The target is a bacterial TIGR02647 family protein, or possibly one domain of it.

Target sequence: MVFTQALVAELEILALFNLGNAQEEGIKVHNDAAPEIVAAARRLHDKGLLSRPDGGYLTSLGLDAAEQAQNLLTILAGPR

Starting antibody Fv, numbered sequentially along each chain: VH: QVQLLESGAELARPGASVKLSCKASGYTFTSNTIQWVRQRPGQGLEWIGAINLITGNARYSQKFKGKATLTADTSSSTASMQLSSLASEDSAVYYCARRDGLKLYWGQGTSVTVSS VL: DIQMTQSPSSLSASLGGKVTITCKANQDVNKLLAWYQHKPGKGPRLLIYYADKLESGISSRFSGSGSGRDYSFSISNLEPEDAATYYCLQDLLLPLTFGGGTKLEIK

Backbone model:
């Protein structure tokens, strides 16, 4: 399956950001969040998309990735 | 492999505008953004901005807002940069680069010369 | 903006020798730093990304290291083709910013 559960969890995190301030306003993934979300944040940081292992800001690459993910979600969701 | 083909050298007068193009070829799953960078004679590299080829969304260095306008033609995978109100300080080599993850792959550069 | 201070601005070295170039950021850039080789008439060429990872097809004579704010780049067993200007690039925050460059001459 192209969209593994691990990748879906990473996409969920990228979708949380407001792209207008994603390098100014960060997020925090608390230790007691769902284990798959905690692990996804760490993987995003290891890939260079998040500034910290528990969230933080989008990096320049993270901003590009989040824009693409959010654009796809807009297309797929369509009008209500 | 991604290849970038930049448009040819430009000679312009002060106050004019020029439009530079950068055609991307090849498929990448990771990014569809094109970065623009300039190098003035004897100077280092300066980031101008970036544009997403799919969405057309652009981001600019504050220094180049009002000077540079980035556009994209999704059907031809071509990014363009218009430089307006040209002055002598705009004479430089202008590069486009494609992002692939943490990597940038660069075109050969386009020379712009502004002279009266 | 993140400022990158690259040292030295120029250097001259002998064939077969080794050189080291440094970049210091004015804040932590989290290893989101790359090294590029630039020769006249060509676009910059990627050598090292993520501070210490060698790009595919690049000689292992090139290496990088560092973390936080302090990064180093080395070329061992210098060859004539290594004469170029070298730049670091931080990729943490926009605007992307480059070191001032290091011009390497081989003598």
């Amino acid at each position: 399956m192209v969209f593994t559960q691990a990748l879906v969890a990473e996409l969920e995190i990228l979708a949380l950001f407001n792209l207008g301030n994603a390098q100014e306003e960060g997020i925090k993934v608390h230790n007691d969040a769902a284990p798959e979300i905690v692990a996804a944040a760490r993987r995003l940081h290891d890939k260079g998309l998040l500034s910290r292992p528990d969230g933080g800001y989008l990096t320049s690459l993270g901003l590009d990735a989040a824009e693409q993910a959010q654009n796809l979600l807009t297309i797929l969701a369509g009008p209500r | 492999q991604v290849q970038l083909l930049e448009s040819g050298a430009e000679l312009a007068r002060p106050g004019a505008s020029v439009k530079l193009s950068c055609k991307a070829s090849g498929y990448t799953f990771t990014s569809n953004t094109i970065q623009w960078v300039r190098q003035r004679p004897g100077q280092g590299l300066e980031w101008i901005g970036a544009i997403n080829l799919i969405t057309g969304n652009a981001r600019y260095s504050q220094k180049f807002k009002g000077k540079a306008t980035l556009t994209a033609d999704t059907s031809s995978s071509t990014a363009s940069m218009q430089l307006s109100s040209l002055a002598s300080e705009d004479s430089a080599v202008y590069y486009c680069a494609r992002r692939d993850g943490l990597k940038l792959y660069w075109g050969q550069g386009t020379s712009v010369t502004v002279s009266s | 903006d993140i400022q990158m201070t690259q040292s030295p601005s120029s250097l001259s070295a002998s064939l077969g020798g080794k050189v080291t170039i440094t970049c210091k950021a004015n804040q932590d850039v989290n290893k989101l730093l790359a090294w590029y080789q630039h020769k006249p008439g060509k676009g910059p060429r990627l050598l090292i990304y993520y501070a210490d990872k060698l790009e595919s097809g690049i000689s292992s004579r090139f290496s990088g290291s560092g973390s936080g704010r302090d990064y180093s780049f080395s070329i061992s067993n210098l060859e004539p083709e290594d004469a170029a200007t070298y730049y670091c690039l931080q990729d943490l925050l926009l605007p992307l910013t480059f070191g001032g460059g290091t011009k390497l001459e081989i003598k």

All structures and binding outcomes here are computed, and none has been measured in an experiment.

## Mutant 1: heavy-chain CDR1 and CDR2

With H:T28S, H:I34M and H:I54T, predicted affinity is essentially unchanged. (H: and L: mark the antibody's heavy and light chains; unprefixed residues belong to the target.) Neither CDR1 position makes steady contact before or after, and H:54 in CDR2 only grazes N71 either way. Although H:N52 now packs against E67, the starting design remains the best so far.

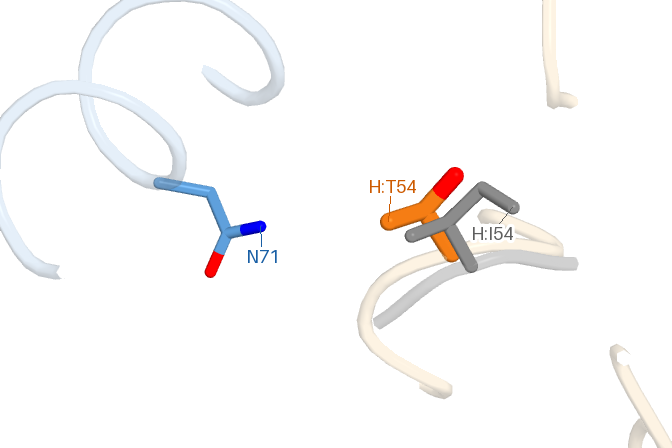
H:I54T beside N71, with the old side chain gray, the new one orange and target residues blue. Only one of the repeated predictions is pictured each time, with dashes for its possible hydrogen bonds; the text follows the consensus of the predictions, so the two can differ.

## Mutant 2: H:32, H:59 and L:92

H:N32T, H:R59V and L:L92E together give a large predicted loss. Originally, H:N32 brushes Q68, H:R59 lies against L63, and L:L92 in CDR3 packs on T59 while its backbone hydrogen-bonds to Q23 and S60. The mutant cannot be placed reliably on the target, so its contacts are unknown and no single mutation can be blamed.

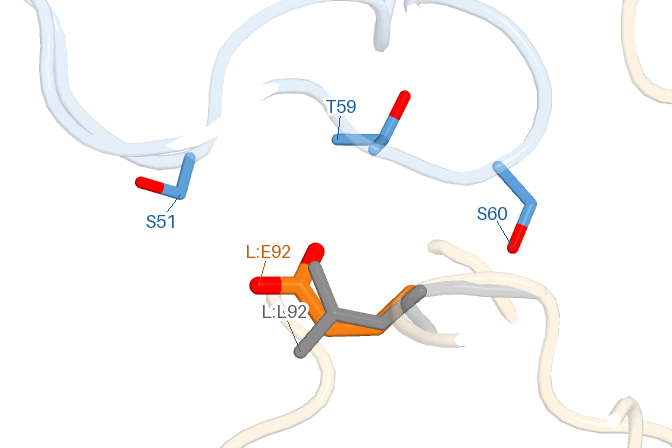
L:L92E near S51, T59 and S60, with the mutant overlaid on the earlier pose.

## Mutant 3: H:55, L:92 and L:94

The predicted effect of H:T55I, L:L92F and L:L94Y is positive. H:I55 trades threonine's hydrogen bond to E67 for packing along E67, Q68 and N71. In light-chain CDR3, L:F92 keeps the backbone bonds to S60 and extends its packing from T59 to S51. L:Y94 reaches beyond S60 to L63 and D64, hydrogen-bonding to the latter.

The rings plausibly cover more surface while preserving the loop's backbone grip, though individual contributions are not separated. This becomes the best design so far.

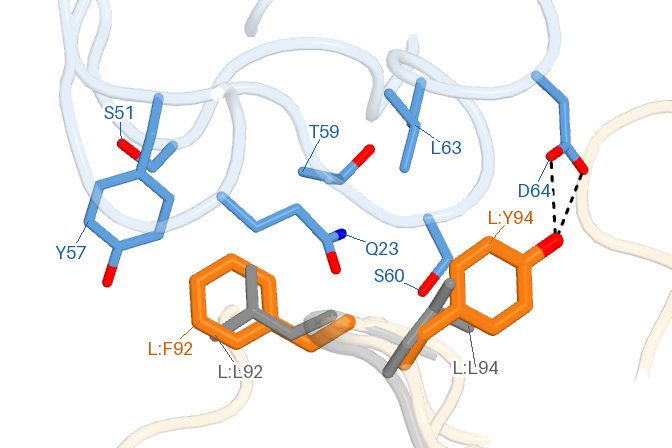
L:L92F and L:L94Y among Q23, S51, T59, S60, L63 and D64.

## Mutant 4: light-chain CDR1

L:L32F is expected to reduce affinity. The ring keeps leucine's contact with T59 and adds G48. Elsewhere, H:N32 gains a hydrogen bond to Q68, but H:I55 leaves Q68, H:L102 leaves L61, and L:N30 loses its bond to the S51 backbone. The extra bulk may disturb the wider fit, and mutant 3 stays ahead.

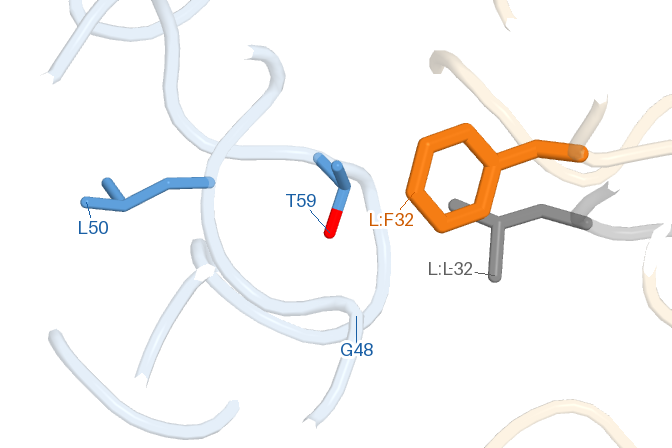
L:L32F beside G48, L50 and T59.

## Mutant 5: H:52, H:59 and L:30

Predicted affinity decreases with H:N52D, H:R59L and L:N30S. In mutant 3, H:R59 packs on L63 and forms a salt bridge with E67; leucine cannot pair with the acid and hardly reaches L63. L:S30 drops asparagine's hydrogen bond to S51, while H:52 remains marginal at Q68. The H:N57 bond to E67 and light-chain contacts with Q23 also disappear. Lost polar pairing is a likely cause, and none of these mutations is kept.

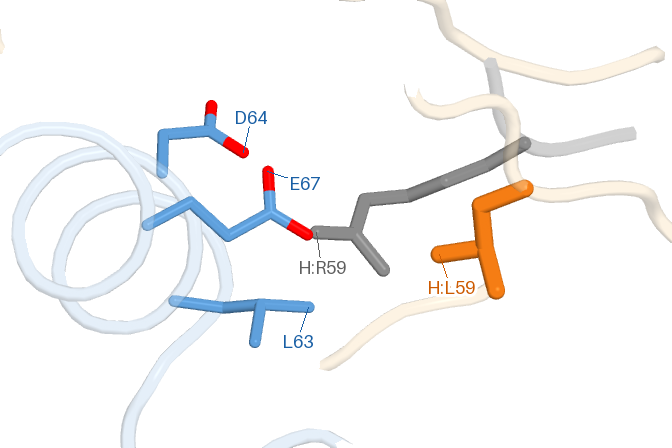
H:R59L near L63, D64 and E67.

## Mutant 6: light-chain CDR3

L:D91G alone produces a large predicted loss and is discarded. Aspartate only skims S60, and glycine even adds a backbone hydrogen bond there, but L:L93 and L:Y94 lose hold of Q23. Glycine's flexibility may unsettle the loop, although the contacts do not fully explain so steep a drop.

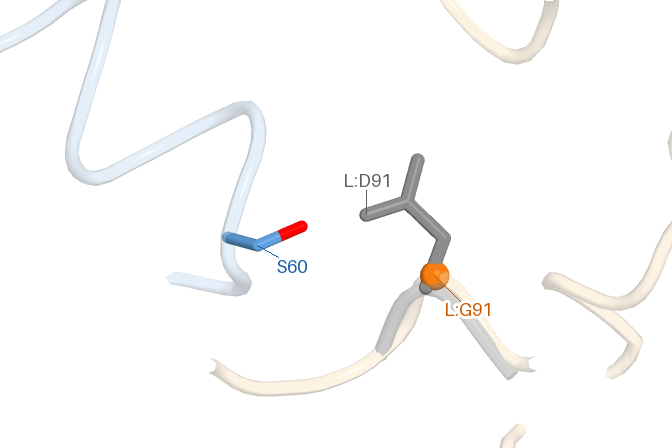
L:D91G next to S60.

## Mutant 7: heavy-chain CDR3

For H:R99Y, the predicted effect is strongly negative. Arginine packs against L61 and forms a salt bridge with D64, whereas the mutant has no dependable binding pose. A rigid, neutral ring presumably cannot replace a long, flexible, charged side chain here. Mutant 3 remains the reference.

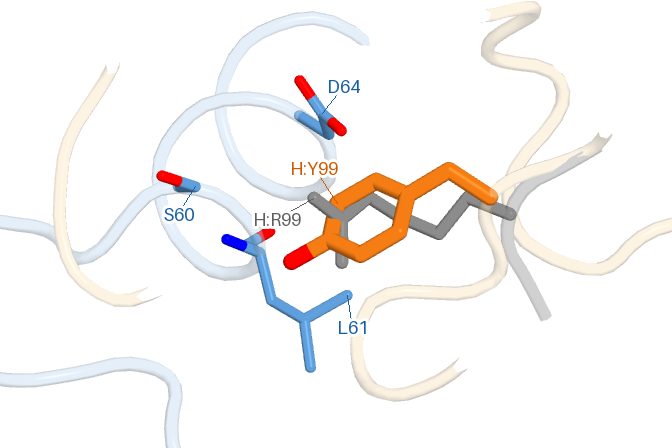
H:R99Y near S60, L61 and D64, with the mutant overlaid on the earlier pose.

## Mutant 8: H:101, L:30 and L:93

Combining H:G101Y, L:N30Y and L:L93K brings a predicted gain. In heavy-chain CDR3, glycine scarcely meets L61, but tyrosine packs on both L61 and K47. L:Y30 exchanges a hydrogen bond for packing on S51 and Y57. L:K93 keeps the Q23 contact and forms a salt bridge with E24.

H:R59 also pairs with D64, while H:T33 leaves D64 and H:I55 leaves E67 and Q68. Added aromatic surface and charge pairing probably outweigh those losses. All three mutations carry forward in the new best design so far.

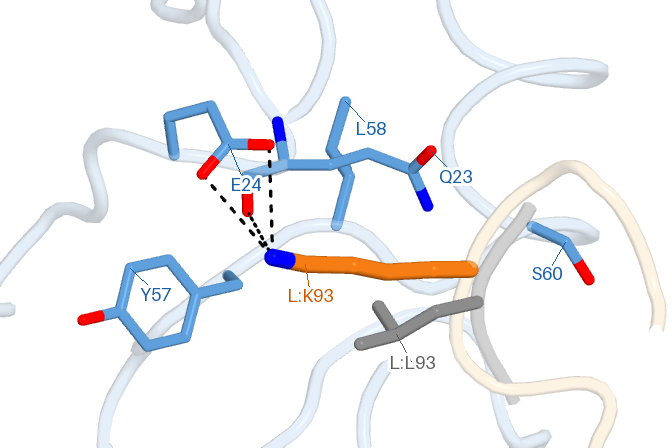
L:L93K near Q23, E24, Y57, L58 and S60.

## Mutant 9: L:32 again

Made on mutant 8, L:L32F is expected to enhance affinity. As in mutant 4, the ring adds G48 to the T59 contact. This time H:I55 regains Q68 and L:F92 packs on S51, although H:L102 leaves G48 and the L:K93 salt bridge disappears.

The same mutation thus has opposite predicted effects in different backgrounds. Nearby L:Y30 may help accommodate the ring, but that is not tested separately. Mutant 9 is now the best design so far.

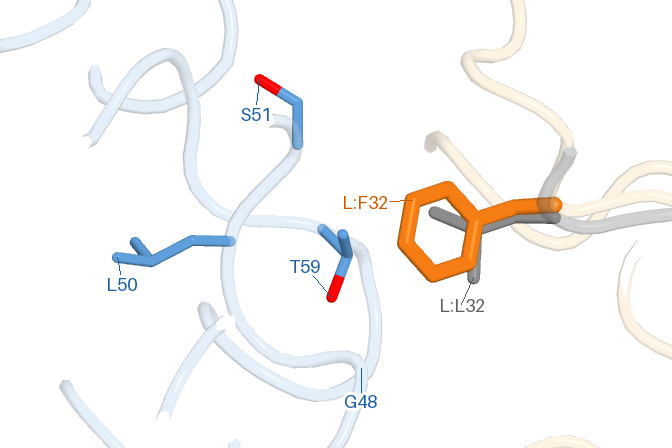
L:L32F beside G48, L50, S51 and T59.

## Mutant 10: H:101, L:92 and L:94

Predicted affinity decreases sharply with H:Y101K, L:F92L and L:Y94D. H:K101 loses K47 and only grazes L61. L:L92 retains a backbone bond to S60 but not the packing on S51 and T59. L:D94 hydrogen-bonds to S60 and gives up D64.

Removing the rings strips away packing and may put like charges near K47 and D64. New heavy-chain contacts with S60, D64 and E67 apparently cannot compensate, so the rings stay.

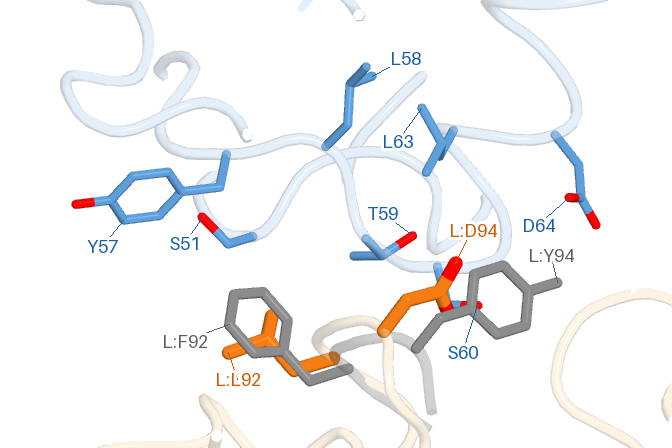
L:F92L and L:Y94D among S51, T59, S60, L63 and D64.

## Mutant 11: H:52, H:57 and L:91

The set H:N52Y, H:N57R and L:D91Y yields a predicted loss. In CDR2, H:R57 turns a faint contact with E67 into a salt bridge, while H:Y52 stays marginal at Q68. L:Y91 keeps the backbone bond to S60. H:Y101 slips off L61 as H:L102 gains G48, which may matter, but the cause is unclear. A new salt bridge does not guarantee improvement, and mutant 9 is retained.

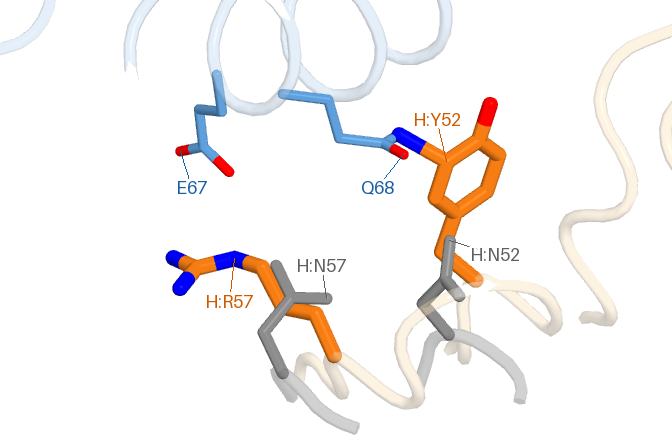
H:N52Y and H:N57R near E67 and Q68.

## Mutant 12: H:55, H:59 and L:91

H:I55R, H:R59Q and L:D91R are expected to reduce affinity greatly. In mutant 9, H:I55 packs on Q68, H:R59 pairs with D64 and E67, and the L:D91 backbone bonds to S60. No trustworthy pose emerges for the mutant. Neutral glutamine cannot form those salt bridges, but either new arginine could also be responsible. The set is dropped.

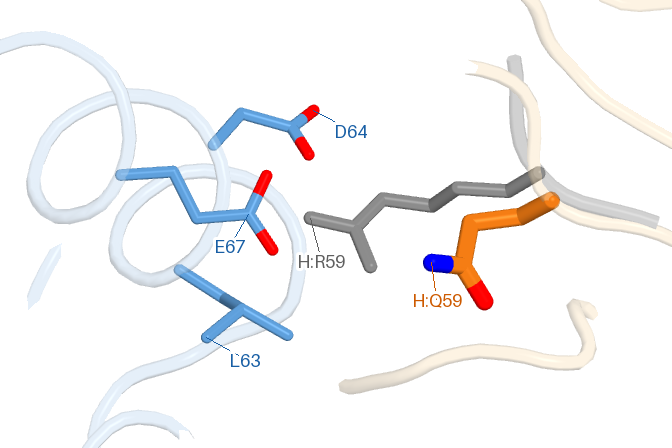
H:R59Q near L63, D64 and E67, with the mutant overlaid on the earlier pose.

## Mutant 13: H:99 again

A large predicted loss follows H:R99V. In mutant 9, the arginine hydrogen-bonds to S60 and packs on L61. Valine makes no such bond and hardly reaches L61, and H:Y101 loses L61 too. Together with H:R99Y, this suggests that the site needs arginine's combination of reach and a charged, hydrogen-bonding tip. Arginine stays.

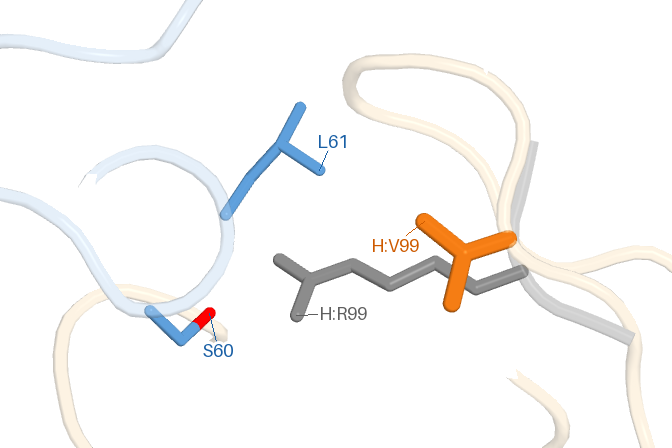
H:R99V beside S60 and L61.

## Mutant 14: H:59, L:50 and L:94

The predicted effect of H:R59D, L:Y50L and L:Y94L is strongly negative. The mutant's placement is uncertain, so only chemistry can guide an explanation. Aspartate may repel D64 and E67, and leucine at L:94 lacks a hydroxyl to bond with D64. L:Y50, in CDR2, has only a glancing contact with H45 of the target to lose. Mutant 9 stays ahead.

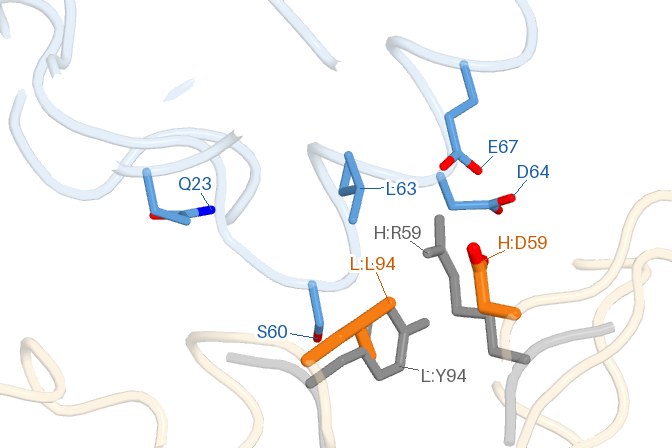
L:Y94L and H:R59D near Q23, S60, L63, D64 and E67.

## Mutant 15: L:94 alone

With L:Y94H, predicted affinity decreases. Histidine still packs on S60 but loses both the packing and the hydrogen bond at D64. The shorter side chain probably cannot span the distance, so this single mutation supports keeping tyrosine.

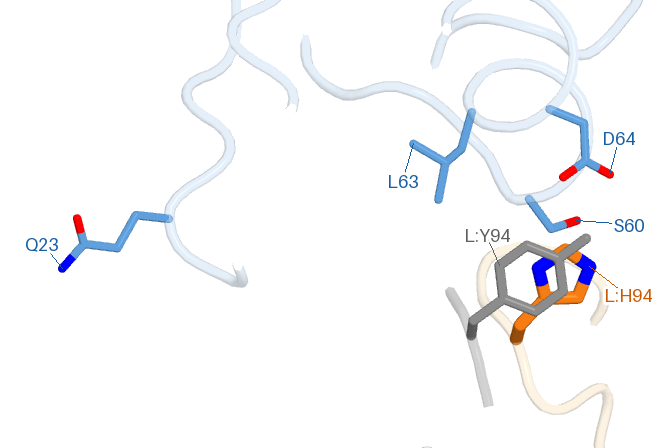
L:Y94H near Q23, S60, L63 and D64.

## The resulting design

Mutant 9 is the best overall, with a confidently modelled interface and a large predicted gain over the start. It carries H:T55I, H:G101Y, L:N30Y, L:L32F, L:L92F, L:L93K and L:L94Y.

Final sequence: VH: QVQLLESGAELARPGASVKLSCKASGYTFTSNTIQWVRQRPGQGLEWIGAINLIIGNARYSQKFKGKATLTADTSSSTASMQLSSLASEDSAVYYCARRDYLKLYWGQGTSVTVSS VL: DIQMTQSPSSLSASLGGKVTITCKANQDVYKFLAWYQHKPGKGPRLLIYYADKLESGISSRFSGSGSGRDYSFSISNLEPEDAATYYCLQDFKYPLTFGGGTKLEIK

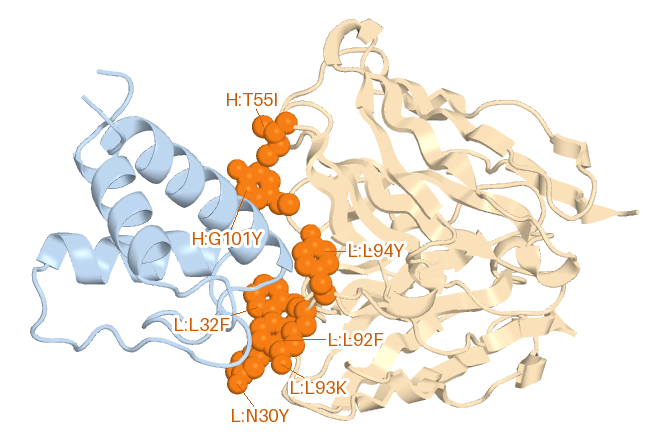
The final complex, with the target pale blue, the binder pale orange and side chains that differ from the start as orange spheres.

## What the target wants

The predictions favor a binder centered on the helix bearing S60, L61, L63, D64 and E67. Single mutations support arginine at H:99 against S60 and L61, tyrosine at L:94 reaching D64, and aspartate over glycine at L:91, whose loop grips S60 through its backbone. Arginine at H:59 suits the acidic D64 and E67; every replacement accompanies a predicted loss, though always alongside other mutations.

Around this core, the models favor aromatic packing: H:Y101 on K47 and L61, L:Y30 on S51 and R52, and L:F92 on S51 and T59. H:I55 and L:K93 add packing at Q68 and Q23. All five arrive in groups, so their individual worth is uncertain. L:F32, on G48 and T59, helps only in the later background.

The predictions argue against replacing the two central arginines, putting glycine at L:91, shortening L:Y94, or exchanging the interface rings for smaller or charged side chains.